# Editing a nanobody against a thioredoxin family protein

The target, a thioredoxin family protein from Halothiobacillus sp.: MGNGFYPDEWANVELKHLMQGSTLKQQTMDELKAAHPALFVLFGGIHCGVCQVIKPKLETLLSKNFPDIAFVYFDCEQHPDICGQSRVFSLPTIRFFLEGQLSLEKSRVFSLKELAQDIDRLYRLWHQ

The starting nanobody, numbered sequentially along its chain: EVQLVESGGGLVQAGGSLRLSCVASGITRKLAWVAWYRQPPGNERDWVATIGTRKTSYADSVKGRFTVSRDNAKNTLYLQMNSLEPEDTATYYCWDFGLQIWGQGTLVTVSS

Predicted starting complex, target first:
């Protein structure tokens, strides 16, 4: 029998409408954390080659295996305020939040297989 | 071989001005996506401003007082700092998102 994941319940959030002008502040991150009990954020950029490779892989991984985790991508070229205020110093950077609390962070180089294992462990503990 | 070098820091009275420079060496491409950060004594690095390919943005604490600019011919980024306040005292760093390297920093001290 397969996993307990439900792909048709996948929530994939892109914040294009919230990225106008000065919406790139801490309140945007607070709003995301409040709206999504399980939130996965990728910080990247169009000129970050590693970011462009891993973004679609992360989208697929999350949609297939963790349908209740919201995925948000911030392009730091488009949204320098959010990345600056979040103190993002390396690209790519991922941050995984559960109930608004940072549970996992990785930067620059990381294994997607190990990342999936870490997310699975944290997600299952959270559901206990 | 590839380096970012900040310069232009120093001691200045409150209300004064300084212009910082960030020069890239060891590469021929232009710096297209660069940020200024600052590290106050005993604190973490804070974001100051970013100049990118599409958008320039500033931290709220420096808006209206600081201006970033670039000279592509010299491959140099500038941070013009006006109306300096004692809380602007920090080591200032430039950061290039493509290279993902820091410079060594330049110290700015603003006396009251």
């Amino acid at each position: 029998m397969g996993n307990g994941f439900y792909p048709d319940e996948w929530a994939n959030v892109e914040l294009k409408h919230l990225m106008q002008g000065s919406t790139l502040k801490q309140q945007t991150m607070d709003e995301l954390k409040a709206a999504h009990p399980a939130l996965f954020v990728l910080f990247g950029g169009i000129h970050c080659g590693v970011c462009q490779v891993i973004k679609p892989k992360l989208e697929t991984l999350l949609s297939k295996n963790f349908p209740d985790i919201a995925f948000v991508y911030f392009d730091c070229e488009q949204h320098p305020d959010i990345c600056g205020q979040s103190r993002v110093f390396s690209l790519p950077t991922i941050r995984f939040f559960l109930e608004g609390q940072l549970s996992l962070e990785k930067s620059r180089v990381f294994s997607l297989k190990e990342l999936a294992q870490d997310i699975d462990r944290l997600y299952r503990l959270w559901h206990q | 071989e590839v380096q970012l070098v900040e310069s232009g820091g120093g001691l200045v009275q409150a209300g004064g001005s300084l212009r910082l420079s960030c020069v890239a060496s060891g590469i021929t491409r232009k710096l297209a996506w660069v940020a200024w950060y600052r590290q106050p004594p005993g604190n973490e690095r804070d974001w100051v401003a970013t100049i990118g390919t599409r958008k320039t943005s500033y931290a709220d604490s420096v808006k209206g007082r600081f201006t970033v600019s670039r000279d592509n011919a010299k491959n140099t980024l500038y941070l013009q700092m006006n109306s300096l306040e004692p809380e602007d005292t920090a080591t200032y760093y430039c950061w290039d998102f493509g290279l993902q390297i820091w410079g060594q920093g330049t110290l700015v001290t603003v006396s009251s």

All structures and binding outcomes here are predictions from a modeled interface, not measurements.

## 1. W33F/Q100R

W33F/Q100R ranked far lower than the starting nanobody, which remained the working design. Trp33 in CDR1 had rested against target Cys76, Glu77 and Leu91, while Gln100 in CDR3 hydrogen-bonded to target Arg108 and the Leu91 backbone. The variant could not be placed reliably. An arginine beside Arg108 may have been repelled, but neither edit was tested alone.

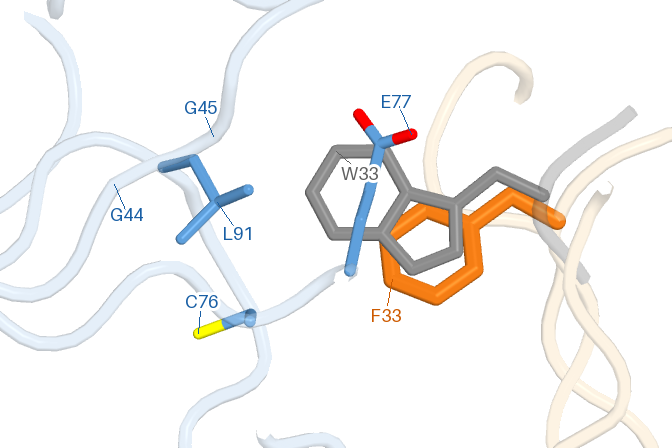
W33F is shown with the old side chain gray, the new one orange, and target residues including Cys76, Glu77 and Leu91 blue. Here and below, any dashes link polar atoms that lie close in one sampled model; the discussion ignores those that don't recur across predictions.

## 2. K55H/S57Y

Predicted affinity fell steeply with K55H/S57Y, and the pair was dropped. Both original CDR2 residues had touched target Pro80, with Ser57 also reaching target Asp81. No dependable complex emerged, possibly because tyrosine needs much more room than serine.

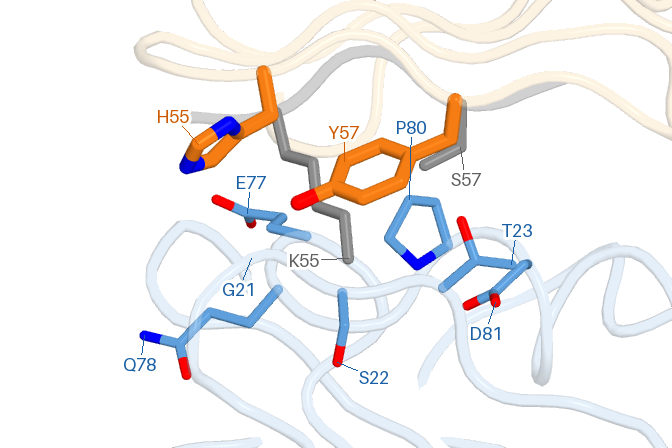
K55H/S57Y is shown near target Gln78, Pro80 and Asp81.

## 3. T50S/F97A

T50S/F97A was predicted to be strongly deleterious and was discarded. Thr50 in CDR2 had met target Pro80, and Phe97 in CDR3 had covered target Leu91. Removing a methyl group and a phenyl ring probably cost nonpolar contact, though the new binding geometry was uncertain.

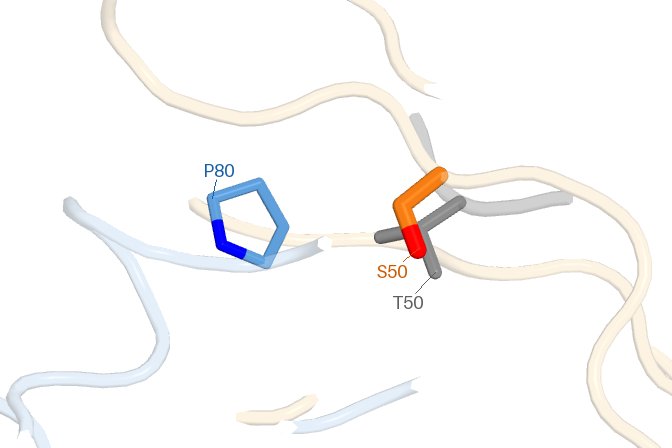
T50S is shown beside target Pro80.

## 4. T53Y/K55V

T53Y/K55V ranked higher and became the working design. In CDR2, Thr53 had hydrogen-bonded to target Glu77, whereas Tyr53 lay against both Glu77 and target His47. Val55 kept the lysine's contact with target Pro80, and framework Glu44 gained packing against target Arg87. The broad ring may have outweighed the lost hydrogen bond, and valine suits a nonpolar proline, so either edit could have helped.

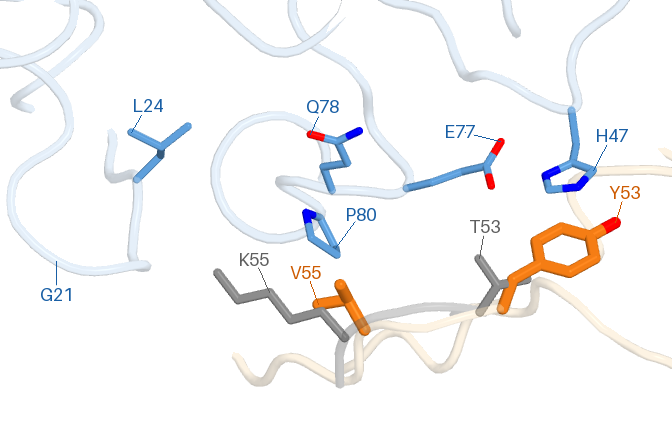
T53Y/K55V is shown with target His47, Glu77, Gln78 and Pro80.

## 5. W33S/S57N

W33S/S57N was predicted to weaken binding greatly and was not kept. The model found no convincing arrangement for it. Serine probably could not replace the tryptophan ring over target Cys76, Glu77 and Leu91, while Asn57 would bring a larger polar group to target Pro80.

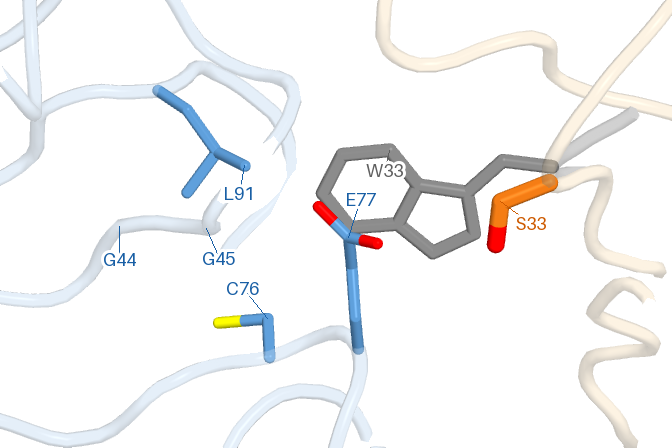
W33S is laid onto the earlier design's pose, near target Cys76, Glu77 and Leu91.

## 6. W33L/F97Y

W33L/F97Y ranked lower, leaving the working design unchanged. The binder's Leu33 still touched target Cys76 and Glu77 but no longer reached Leu91. Its Tyr97 preserved phenylalanine's contact with Leu91 and added a hydrogen bond to the target's Val88 backbone. Losing the aromatic surface at position 33 may have cost more than that bond returned.

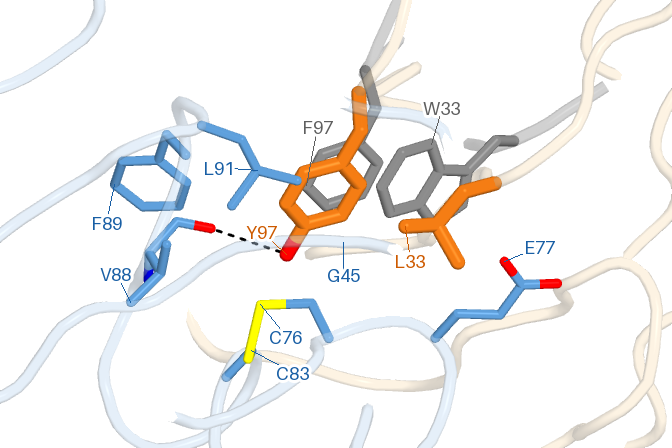
W33L/F97Y is shown with target Cys76, Glu77, Val88 and Leu91.

## 7. R54S/S57A

Predicted affinity rose with R54S/S57A, and both CDR2 edits were carried forward. Position 54 had no lasting contact before or after, and Ala57 touched target Pro80 just as serine had. A methyl group may suit proline better than a polar side chain, but the contacts did not explain the gain.

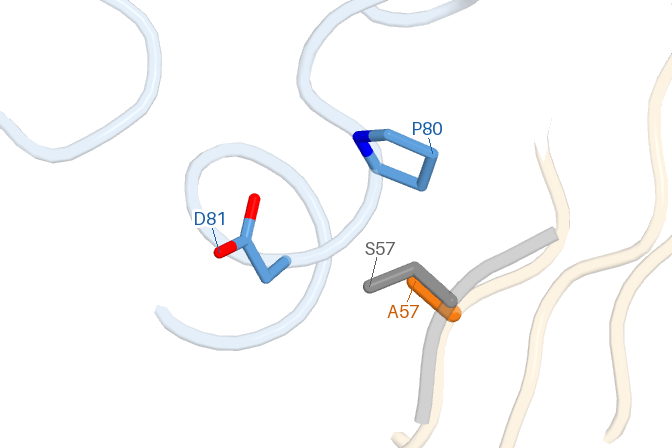
S57A is shown beside target Pro80 and Asp81.

## 8. W33I/L99V

W33I/L99V was predicted to be deleterious and was set aside. Of tryptophan's target partners, Ile33 retained only Glu77, and the binder's Tyr53 lost its own contact with that residue. Position 99 in CDR3 did not consistently engage the target in either form. The branched isoleucine probably covered this surface less well than a flat ring.

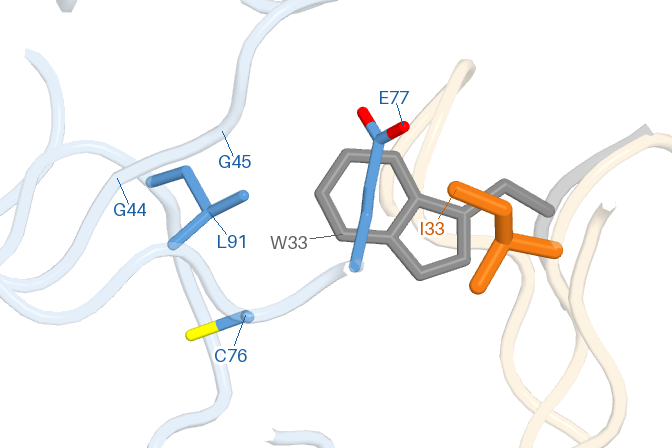
W33I is shown near target Cys76, Glu77 and Leu91.

## 9. W95L

The single edit W95L was predicted to strengthen binding and entered the working design. In CDR3, Leu95 stayed against target Phe89 but lacked tryptophan's hydrogen bond to that residue's backbone. Framework Tyr37 also lost its bond to the target's Val88 backbone, while the binder's Phe97 newly reached Phe89. The smaller leucine may have allowed closer nonpolar packing around Phe89, repaying the lost bonds.

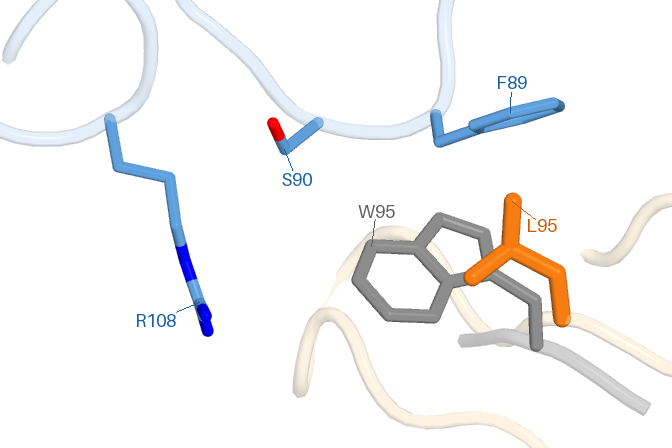
W95L is shown with target Phe89, Ser90 and Arg108.

## 10. W33F/G52S/F97Y

W33F/G52S/F97Y ranked higher and took over as the working design. Phe33 held on to target Cys76 and Glu77 but gave up Leu91. Where Gly52 in CDR2 had made no stable contact, serine touched target Glu77 and hydrogen-bonded to its backbone. Tyr97 also left target Leu91, stayed on Phe89 and bonded to the Val88 backbone.

The new hydroxyls plausibly helped by pairing with exposed target backbone. W33F and F97Y had each appeared in a lower-ranked design, so a poor combination did not rule out its individual edits.

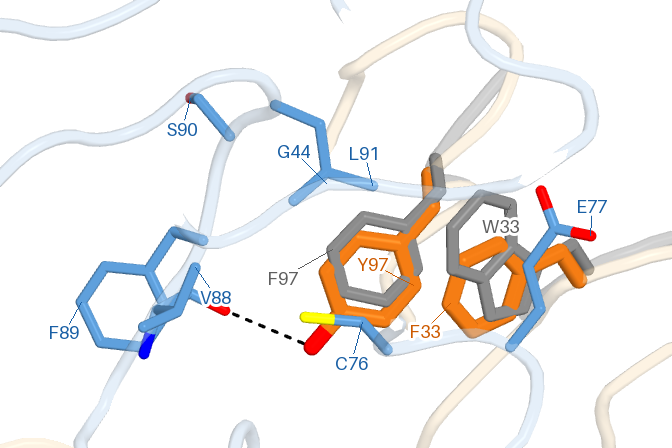
W33F/F97Y is shown with target Cys76, Glu77, Val88 and Phe89.

## 11. S52R/Y53I/L95V

With S52R/Y53I/L95V, predicted affinity fell sharply, and the edits were rejected. The variant's position on the target was unresolved. Arginine may have been too long for serine's place at the target's Glu77 backbone, while Ile53 removed the ring from target His47 and Val95 offered less reach toward target Phe89.

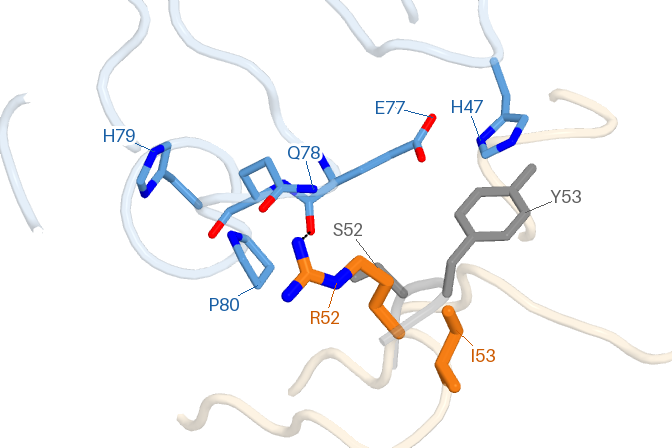
S52R/Y53I is shown near target His47, Glu77 and Pro80.

## 12. S52K/Y97E/Q100M

S52K/Y97E/Q100M ranked far lower and was abandoned. The replaced side chains had hydrogen-bonded to the target backbone at Glu77, Val88 and Leu91, respectively, and Gln100 had also bonded to target Ser90 and Arg108. Disrupting this network while placing a charge beside target Phe89 was a plausible cause, but there was no trustworthy structure to check.

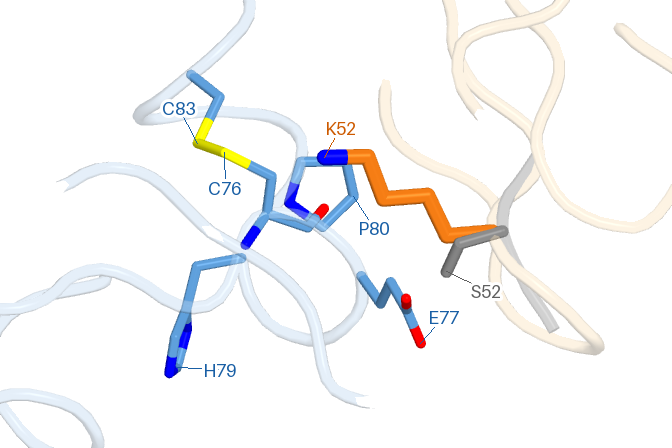
S52K is laid onto the earlier design's pose, near target Cys76, Glu77 and Pro80.

## 13. Y97F

The reversion Y97F was predicted to weaken binding, so tyrosine stayed. Phe97 touched target Phe89 and regained Leu91, but could not hydrogen-bond to the Val88 backbone. Because only the hydroxyl was removed, this comparison suggested that its bond was worth more than the extra nonpolar contact.

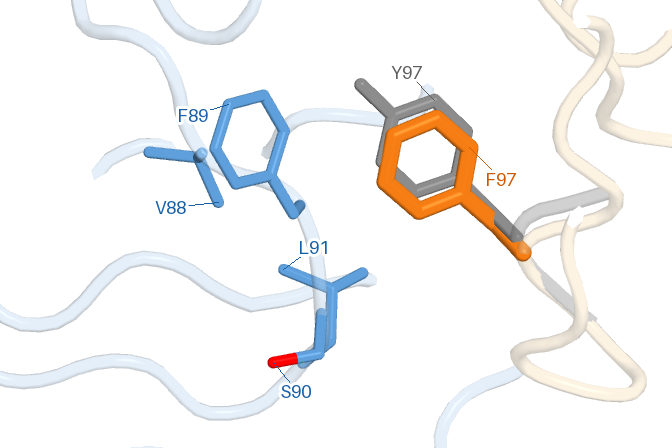
Y97F is shown with target Val88, Phe89 and Leu91.

## 14. Y97Q

Y97Q ranked lower and was not adopted. Glutamine preserved the bond to the target's Val88 backbone but lost contact with Phe89, and a new contact between binder Ser52 and target Pro80 did not compensate. Together with design 13, this implied that both the ring and the hydroxyl of Tyr97 contributed.

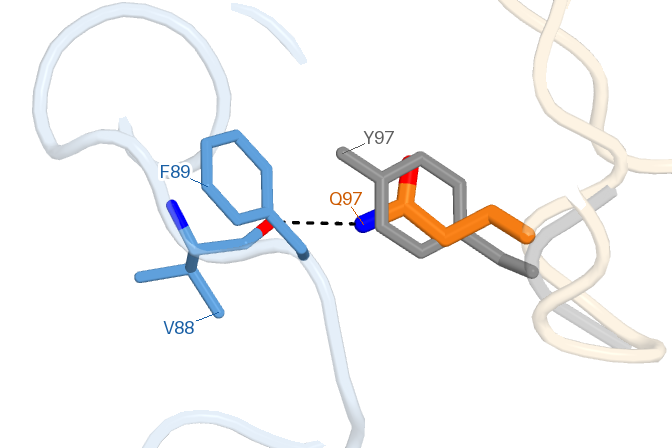
Y97Q is shown beside target Val88 and Phe89.

## 15. T50F/Y53T/V55H

T50F/Y53T/V55H was predicted to be highly deleterious and went no further. Thr50 and Val55 had both touched target Pro80, with valine also meeting target Gln78. Larger rings may have crowded this patch, while Thr53 gave up the aromatic surface facing target His47 and Glu77. The modeled complex was too uncertain to separate these effects.

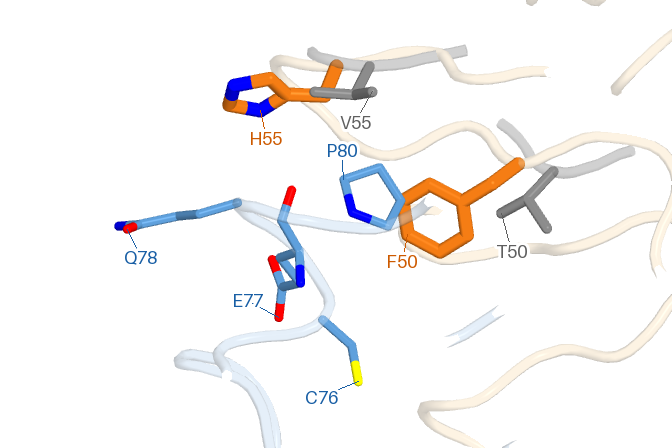
T50F/V55H is shown near target Glu77, Gln78 and Pro80.

## 16. S52K/L95W

Predicted affinity fell far below that of the working design with S52K/L95W, which was discarded. No reliable binding mode was found. Lysine replaced the short hydrogen-bonding partner of the target's Glu77 backbone, and Trp95 reversed the favorable edit beside target Phe89, so both may have contributed.

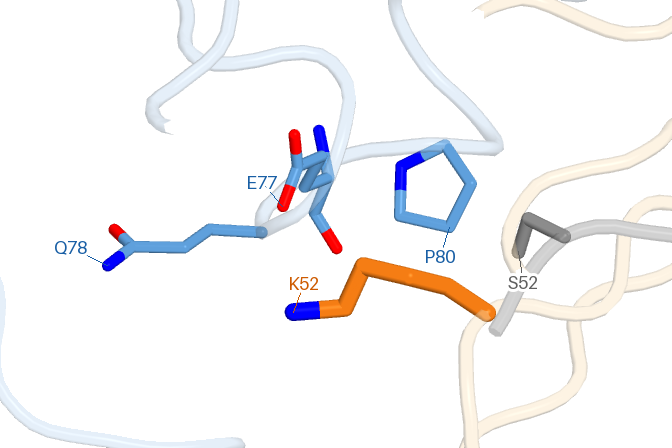
S52K is shown near target Glu77, Gln78 and Pro80.

## The final design and what the target favors

Design 10 was the best overall and ranked far higher than the start, with a confidently predicted interface. It carried W33F/G52S/T53Y/R54S/K55V/S57A/W95L/F97Y.

Final sequence: EVQLVESGGGLVQAGGSLRLSCVASGITRKLAFVAWYRQPPGNERDWVATISYSVTAYADSVKGRFTVSRDNAKNTLYLQMNSLEPEDTATYYCLDYGLQIWGQGTLVTVSS

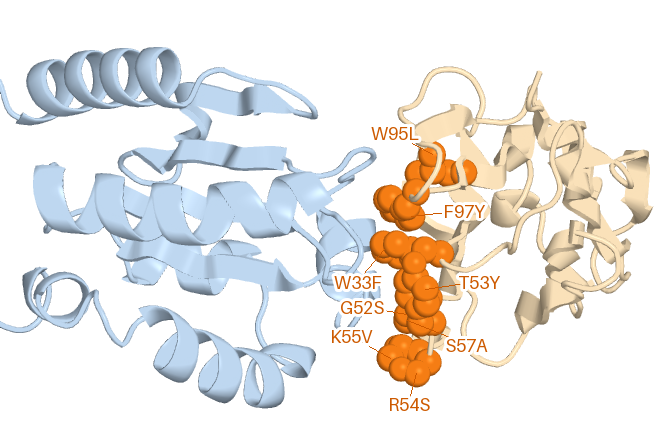
The whole final complex is shown with the target pale blue, the binder pale orange and side chains that differ from the start as orange spheres.

The clearest predicted preferences, each isolated by single edits, lay around target Val88 and Phe89: leucine over tryptophan at binder position 95, and tyrosine at 97 for both packing and a backbone hydrogen bond.

Less directly, the predictions favored an aromatic residue at binder position 33 against target Cys76 and Glu77, serine at 52 for the Glu77 backbone, and tyrosine at 53 against target His47. Around target Pro80 they favored the compact Thr50, Val55 and Ala57. The binder's polar Gln100 linked target Ser90, Leu91 and Arg108.

The framework supplied further contacts that no edit tested. Its Tyr37 and Trp102 met target Phe89, its Trp47 covered target Pro80, Asp81, Gly84 and Gln85, and its Glu44 and Asp46 formed salt bridges with target Arg87.

The predictions disfavored designs with nonaromatic residues at binder position 33, long positive side chains at 52, rings at 50, 55 or 57, or replacements for Gln100, although each of these was tried only alongside other edits.